Substitutions in a minibinder against 1,4-dihydroxy-2-naphthoyl-CoA hydrolase

A histidine stood at the centre of the modelled site on 1,4-dihydroxy-2-naphthoyl-CoA hydrolase, flanked by valines on a strand that led into a loop bearing two arginines. Facing it was an 83-residue minibinder. All structures and effects on binding described here came from computation, and none was measured.

Target sequence: MIWRREVNLEALNKMGADNMVEHVGIVFTRIDDNELEATMPVDNRTRQPFGLLHGGASVVLAETLGSVAGYLCTEGEQKIVGLEVNANHLRSAREGIVRGVCKAVHVGRRHQVWQIEISDEQGRLCCTSRLTTAVV

Starting binder: GDGDGDAGVVDMALLANFAQRMLDLSDDLTPAERAALEAIREEAAEIVREYGPNSPAAYPRTRALEDQLDDVLSPIFDRRLNR

Structure prediction before any mutation:
Amino acid sequence: MIWRREVNLEALNKMGADNMVEHVGIVFTRIDDNELEATMPVDNRTRQPFGLLHGGASVVLAETLGSVAGYLCTEGEQKIVGLEVNANHLRSAREGIVRGVCKAVHVGRRHQVWQIEISDEQGRLCCTSRLTTAVV
Amino acid sequence: GDGDGDAGVVDMALLANFAQRMLDLSDDLTPAERAALEAIREEAAEIVREYGPNSPAAYPRTRALEDQLDDVLSPIFDRRLNR
Repeated sequence: MIWRREVNLEALNKMGADNMVEHVGIVFTRIDDNELEATMPVDNRTRQPFGLLHGGASVVLAETLGSVAGYLCTEGEQKIVGLEVNANHLRSAREGIVRGVCKAVHVGRRHQVWQIEISDEQGRLCCTSRLTTAVV
Repeated sequence: GDGDGDAGVVDMALLANFAQRMLDLSDDLTPAERAALEAIREEAAEIVREYGPNSPAAYPRTRALEDQLDDVLSPIFDRRLNR
């Protein structure tokens, strides 16, 4: 597995307490050898004014997943800072939840690249995102 | 870093795609950086053809490739951050 820190879902979700992660309802739901998964609701916390999932909320989910995954690949006093996030919004969501899956594209000594795919409850791709981070 | 624990967990197909997207979307690459990214993309694709996208059997080729990518990315992001 790519993780250099010990982690479980309870610990990950505690890390999100009392900050934006909790405010938008992000919940980490699965951590495998090389993947991290979380869900986010489509409701009044995450909708844009016309009732669809806000594209920016999808980016919050993507950045959260990639930053946490990146941190889990560090050790000691190392930290992660985001350098660049991009997203392509491919399908709307109006209700329910979306599910983000984060996979490693590159785990370097100084930089990391993460790909996040966000899907609706039917498994249809809503957003694809890439996060580039630096290890500091 | 001690050279264990990472083998075969980075998806080389995703890495190849990332290198291609850098080549397609970046307008600030030097010729040397462009050539390096092209070589990285091709090596990642070859690893995928021979071993599949995340096989431990491709180590240490996959580690060497990630080191090359990390080396080329450093000056690119240093410039973008200092612009």

That histidine, the target's His106, lay against binder helix 3, as did the target's Arg109 and Arg110. Binder helix 1 covered the target's Val105 and its neighbours. Every substitution was made in the binder, and each mutant was compared with the baseline, the best design up to that point.

Mutant 1. R63S and F77S placed two serines in helix 3. Arg63 had grazed the target's Val107 and Gly108, while Phe77 had rested on its Leu83 and Thr132. The pair was predicted to weaken binding and was dropped. No reliable bound model emerged. Lost aromatic packing was a plausible cause, although neither substitution was tested alone.

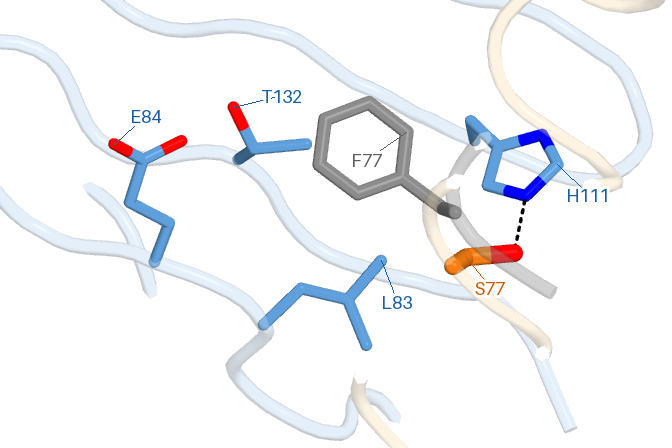
F77S is shown near target Leu83 and Thr132, with the old side chain in gray, the new one in orange and target residues in blue. In every panel, a dashed line is a polar contact in that particular model; only those that persist from model to model count as bonds in the text.

Mutant 2. D70H replaced a helix 3 aspartate that lay against the target's Gly108 and hydrogen-bonded to its His106 and the backbone of Arg109, Arg110 and His111. The mutant underperformed in silico and was set aside. Its placement was uncertain, but a mostly neutral ring probably could not replace a carboxylate in accepting several hydrogen bonds at once.

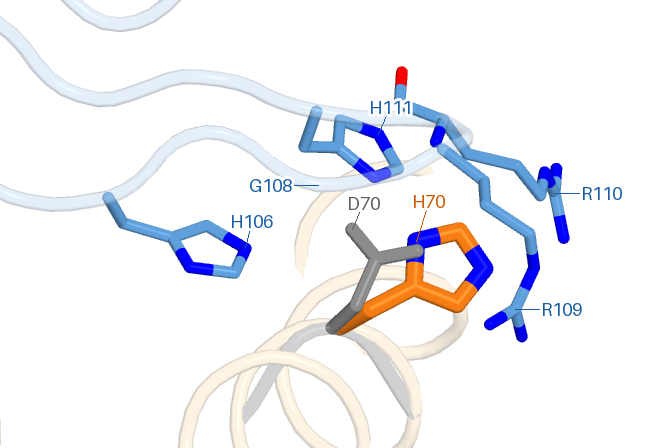
D70H is laid onto the earlier design's pose, beside target His106 and Gly108 through His111.

Mutant 3. In helix 3, E66L exchanged a glutamate that leaned on the target's His106 and hydrogen-bonded to both that residue and the Val107 backbone. The substitution was computed to be unfavorable and was not kept. The complex could not be modelled with confidence. Leucine's side chain cannot form hydrogen bonds, which may have been the cost.

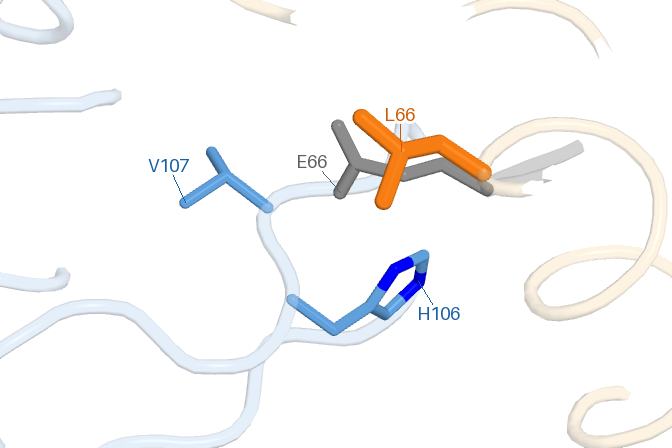
E66L is shown with target His106 and Val107.

Mutant 4. F18I and D67S came together. Phe18, in helix 1, had covered the target's Val105, Val113 and Arg130, and Asp67, in helix 3, had formed a salt bridge with its Arg109. Predicted to diminish binding, the pair was discarded. No dependable structure resulted, and the missing ring, the missing charge or both could have been responsible.

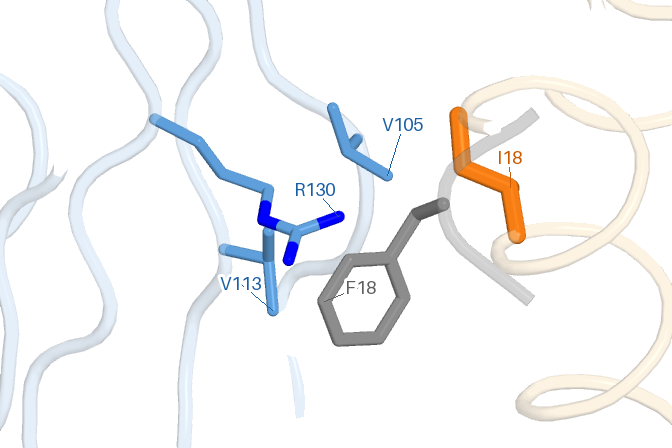
F18I is shown against target Val105, Val113 and Arg130.

Mutant 5. E66H put histidine in place of the glutamate bonded to the target's His106 and Val107 backbone. It was predicted to be neutral, so the starting design remained the baseline. The new histidine still touched and hydrogen-bonded to His106, but the Val107 bond disappeared, as did the salt bridge from binder Asp67 to target Arg109. Set beside the leucine result, this suggested that the polar link to His106 mattered most here.

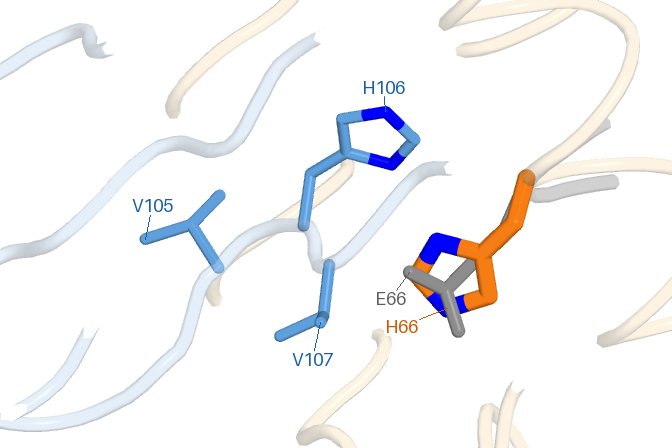
E66H is shown beside target Val105, His106 and Val107.

Mutant 6. D11Q in helix 1 accompanied F77W in helix 3. Asp11 had only brushed the target's Ala104, and Phe77 had sat on its Leu83 and Thr132. This mutant was predicted to strengthen binding and became the baseline. Gln11 lay against the target's Ala104 and Val105 and hydrogen-bonded to the Val105 backbone, while Trp77 kept the old contacts and reached the target's Glu84 and His111. Among other shifts, binder Gly5 gained a backbone hydrogen bond to target Met1, and binder Val9 lost one to target Asn34. The longer polar side chain and the broader ring could each have helped.

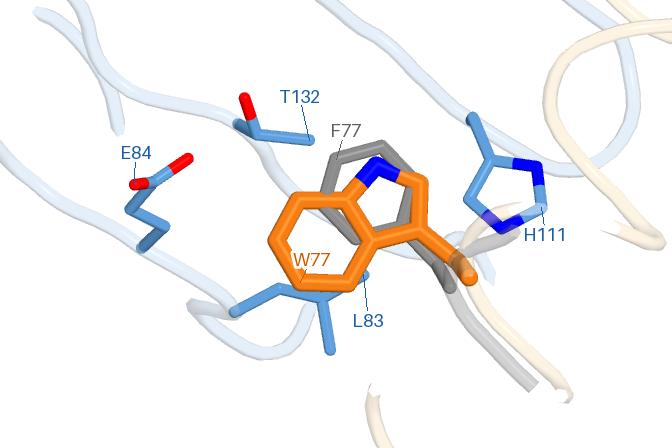
F77W is shown among target Leu83, Glu84, His111 and Thr132.

Mutant 7. L14F and D70E enlarged two side chains. Leu14, in helix 1, had touched the target's Lys103 and Val105. Asp70 had engaged the target's His106 and Gly108 through His111, now including a salt bridge with Arg110. The combination was predicted to be strongly deleterious and was rejected. Crowding at either position was conceivable, but there was no trustworthy model to distinguish them.

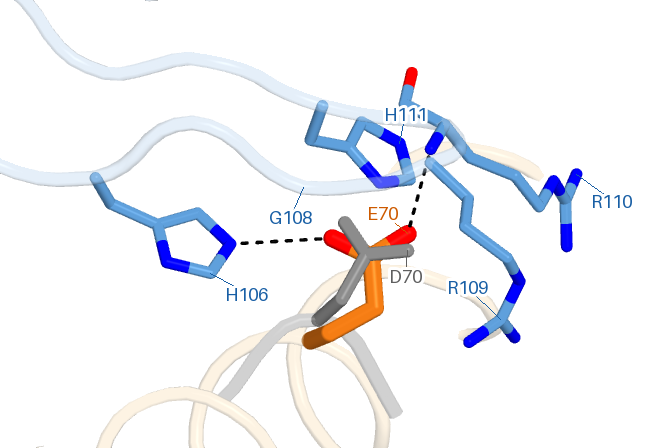
D70E is shown with target His106 and Gly108 through His111.

Mutant 8. S74A removed a helix 3 hydroxyl that had hydrogen-bonded to the target's Arg110. Binding was predicted to weaken, and serine stayed. Alanine made only glancing contact with the target's Arg110 and His111, and binder Glu66 no longer packed against target Val107. The lost hydrogen bond was the simplest explanation.

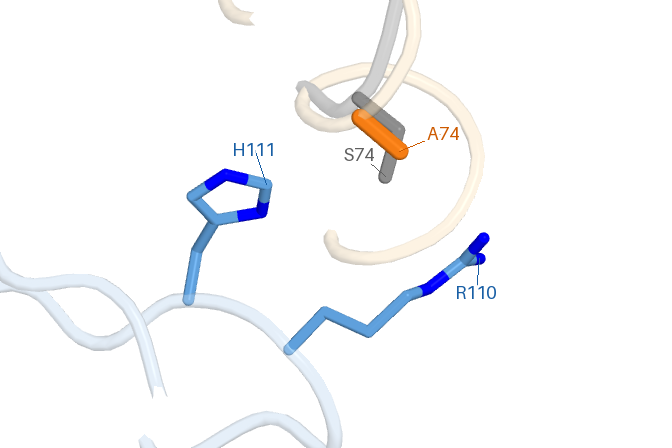
S74A is shown next to target Arg110 and His111.

Mutant 9. F18Y added a hydroxyl to the ring lying over the target's Val105, Val113 and Arg130, while D71T replaced a helix 3 aspartate paired with its Arg109 and Arg110. Together they were computed to be highly unfavorable, and neither was retained. The binder found no convincing position. Burying a hydroxyl among valines or giving up the salt bridges might each have been costly.

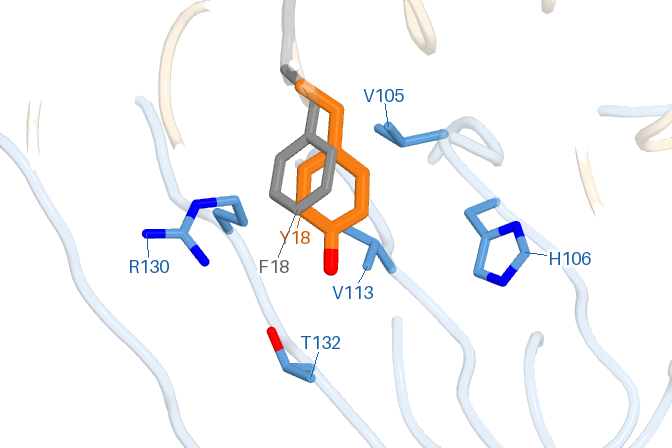
F18Y is laid onto the earlier design's pose, near target Val105, Val113 and Arg130.

Mutant 10. L69F changed a helix 3 leucine nestled against the target's His106. The mutant underperformed by a wide margin in silico, leaving the baseline in place. Its contacts could not be assigned reliably, but the space beside His106 was probably too tight for a rigid phenyl ring.

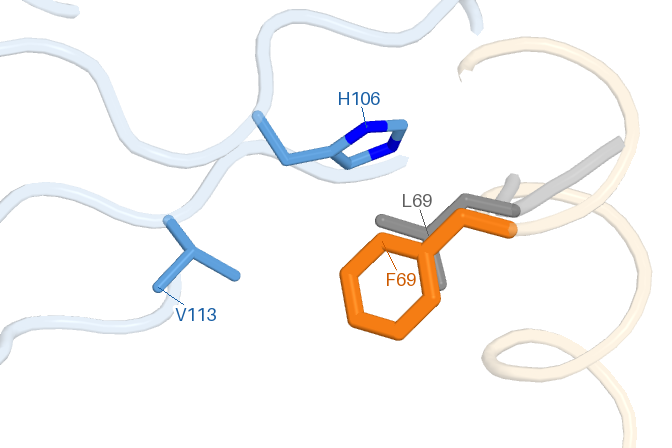
L69F is shown with target His106 and Val113.

Mutant 11. D67E lengthened the helix 3 aspartate that formed a salt bridge with the target's Arg109. The substitution was predicted to be beneficial and was carried forward. Glu67 made no lasting contact with the target, so its own contacts did not explain the gain. Binder Arg63 no longer lay near target Arg4, possibly easing repulsion, though the same had happened with S74A without a net benefit.

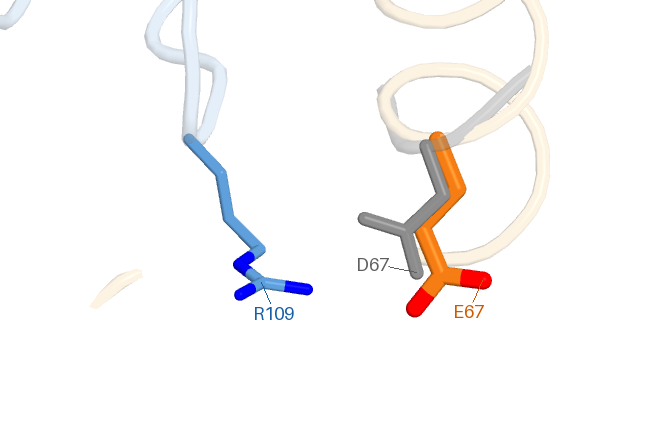
D67E is shown with target Arg109.

Mutant 12. L14T shortened the leucine on the target's Lys103 and Val105, and E66F replaced the glutamate bonded to its His106 and Val107. The two were predicted to diminish binding sharply and were abandoned. No credible arrangement of the complex emerged. Phenylalanine, like leucine, could not supply the hydrogen bond to His106, although reduced packing by threonine may also have contributed.

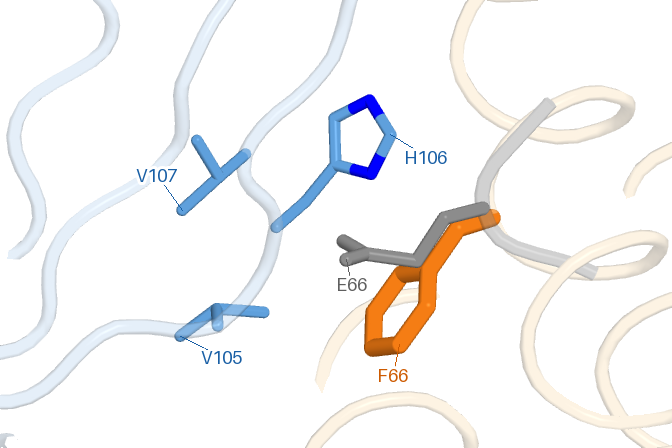
E66F is shown beside target Val105, His106 and Val107.

Mutant 13. V10E and L15M both fell in helix 1, where Val10 had no persistent target contact and Leu15 just reached the target's Val105. The mutant outperformed the baseline in silico and replaced it. Glu10 likewise had no stable partner, and Met15 only skimmed the target's Val105 and His106. These contacts left the gain unexplained.

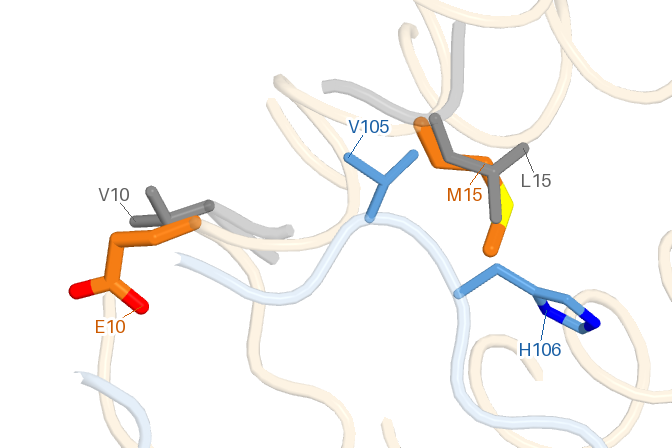
L15M and V10E are shown with target Val105 and His106.

Mutant 14. L14R introduced a positive charge where leucine had rested on the target's Lys103 and Val105. It was predicted to boost binding and joined the baseline. Arg14 preserved both contacts and added a hydrogen bond to the target's Ala104 backbone. Its hydrocarbon stem apparently stood in for leucine, while the new bond may have outweighed repulsion from Lys103.

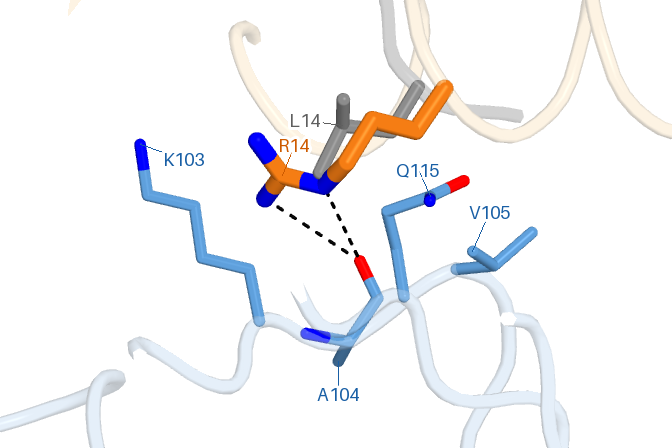
L14R is shown among target Lys103, Ala104, Val105 and Gln115.

Mutant 15. D4Q altered a loop residue at the fringe of the target's Met1, and D70K reversed the charge facing its His106 and Gly108 through His111. This pair was predicted to weaken binding greatly and went no further. The bound structure was uncertain. Lysine seemed the likelier cause, since it could not accept hydrogen bonds from the backbone and would face two arginines, but its effect was not isolated.

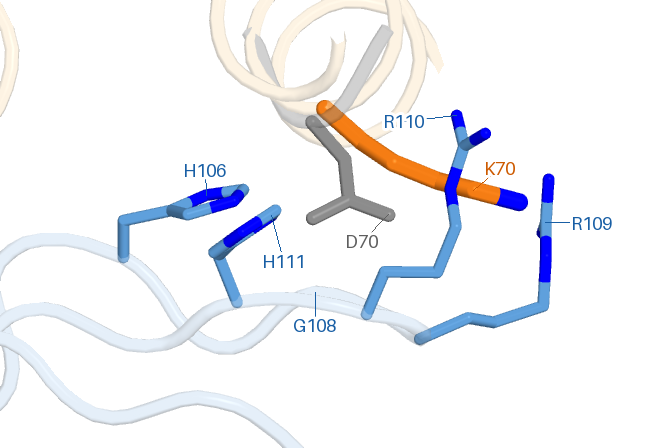
D70K is laid onto the earlier design's pose, near target His106, Arg109, Arg110 and His111.

Mutant 16. E66S trimmed the glutamate that reached the target's His106 and Val107 backbone. The change was computed to be unfavorable, so glutamate remained. Ser66 scarcely met His106 and made neither hydrogen bond. The target's Arg110 also traded its salt bridges with binder Asp70 and Asp71 for one with Asp78. Serine was presumably too short, implying that the position needed reach as well as polarity.

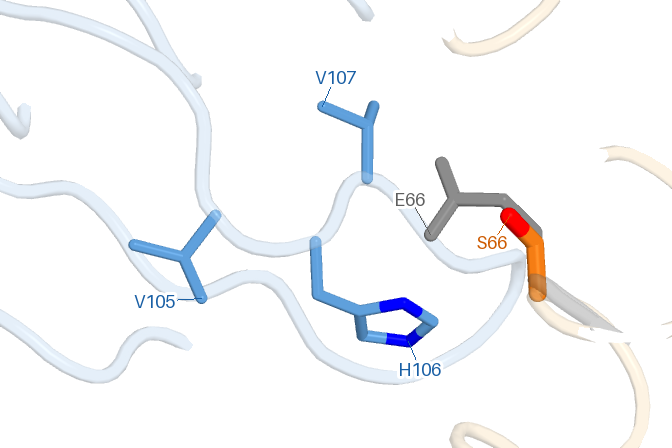
E66S is shown with target Val105, His106 and Val107.

Mutant 17. G1S, at a terminal position without steady target contact, was combined with D70E. Asp70 had hydrogen-bonded to the target's His106 and the backbone of Arg109 through His111, and had formed a salt bridge with Arg110. The mutant was predicted to strengthen binding and became the baseline. Ser1 found no lasting partner. Glu70 gave up that salt bridge and the Arg109 backbone bond, kept the other hydrogen bonds and added one to the His111 side chain. Target Arg110 now paired with binder Asp78 instead of Asp71. The new His111 bond may have helped, though G1S could not be excluded. The result also cast suspicion on L14F in mutant 7, with the caveat that the baselines differed.

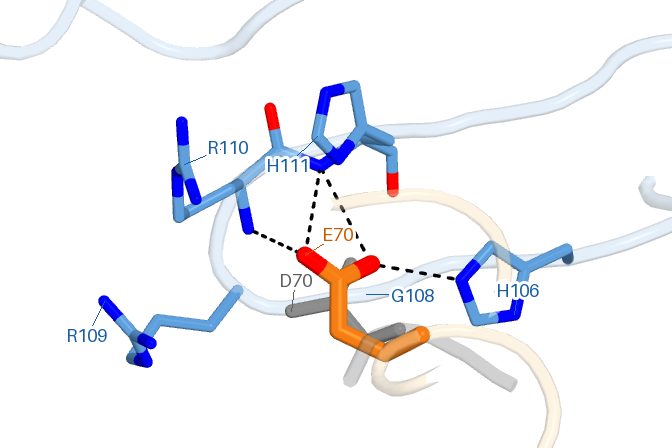
D70E is shown beside target His106, Gly108, Arg109, Arg110 and His111.

Mutant 17 was the best design overall and far outperformed the start in silico, with a confidently predicted interface. It carried G1S, V10E, D11Q, L14R, L15M, D67E, D70E and F77W.

Final binder: SDGDGDAGVEQMARMANFAQRMLDLSDDLTPAERAALEAIREEAAEIVREYGPNSPAAYPRTRALEEQLEDVLSPIWDRRLNR

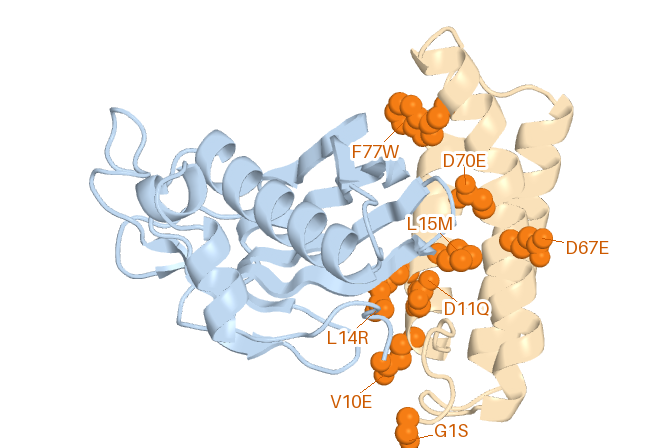
The whole final complex is shown with the target in pale blue, the binder in pale orange and the side chains that differ from the start as orange spheres.

The predictions favored a binder that surrounded the target's His106 and the adjoining loop with hydrogen-bond partners. In binder helix 3, that meant a carboxylate at position 70, a polar side chain with enough reach at 66 (glutamate or histidine), leucine at 69 and serine rather than alanine at 74. An aromatic residue at 77, tryptophan in the best design, covered the target's Leu83 and Thr132. An acidic partner for target Arg110 persisted, whereas the salt bridge from binder position 67 to target Arg109 appeared dispensable.

In binder helix 1, the favored design kept Phe18 over the target's valines, while Gln11 and Arg14 combined packing with hydrogen bonds to the target's strand backbone. The predictions argued against histidine at binder position 70, nonpolar or short side chains at 66 and phenylalanine at 69. On the weaker evidence of paired substitutions, they also discouraged lysine at 70, serine at 77, phenylalanine or threonine at 14, isoleucine or tyrosine at 18 and threonine at 71.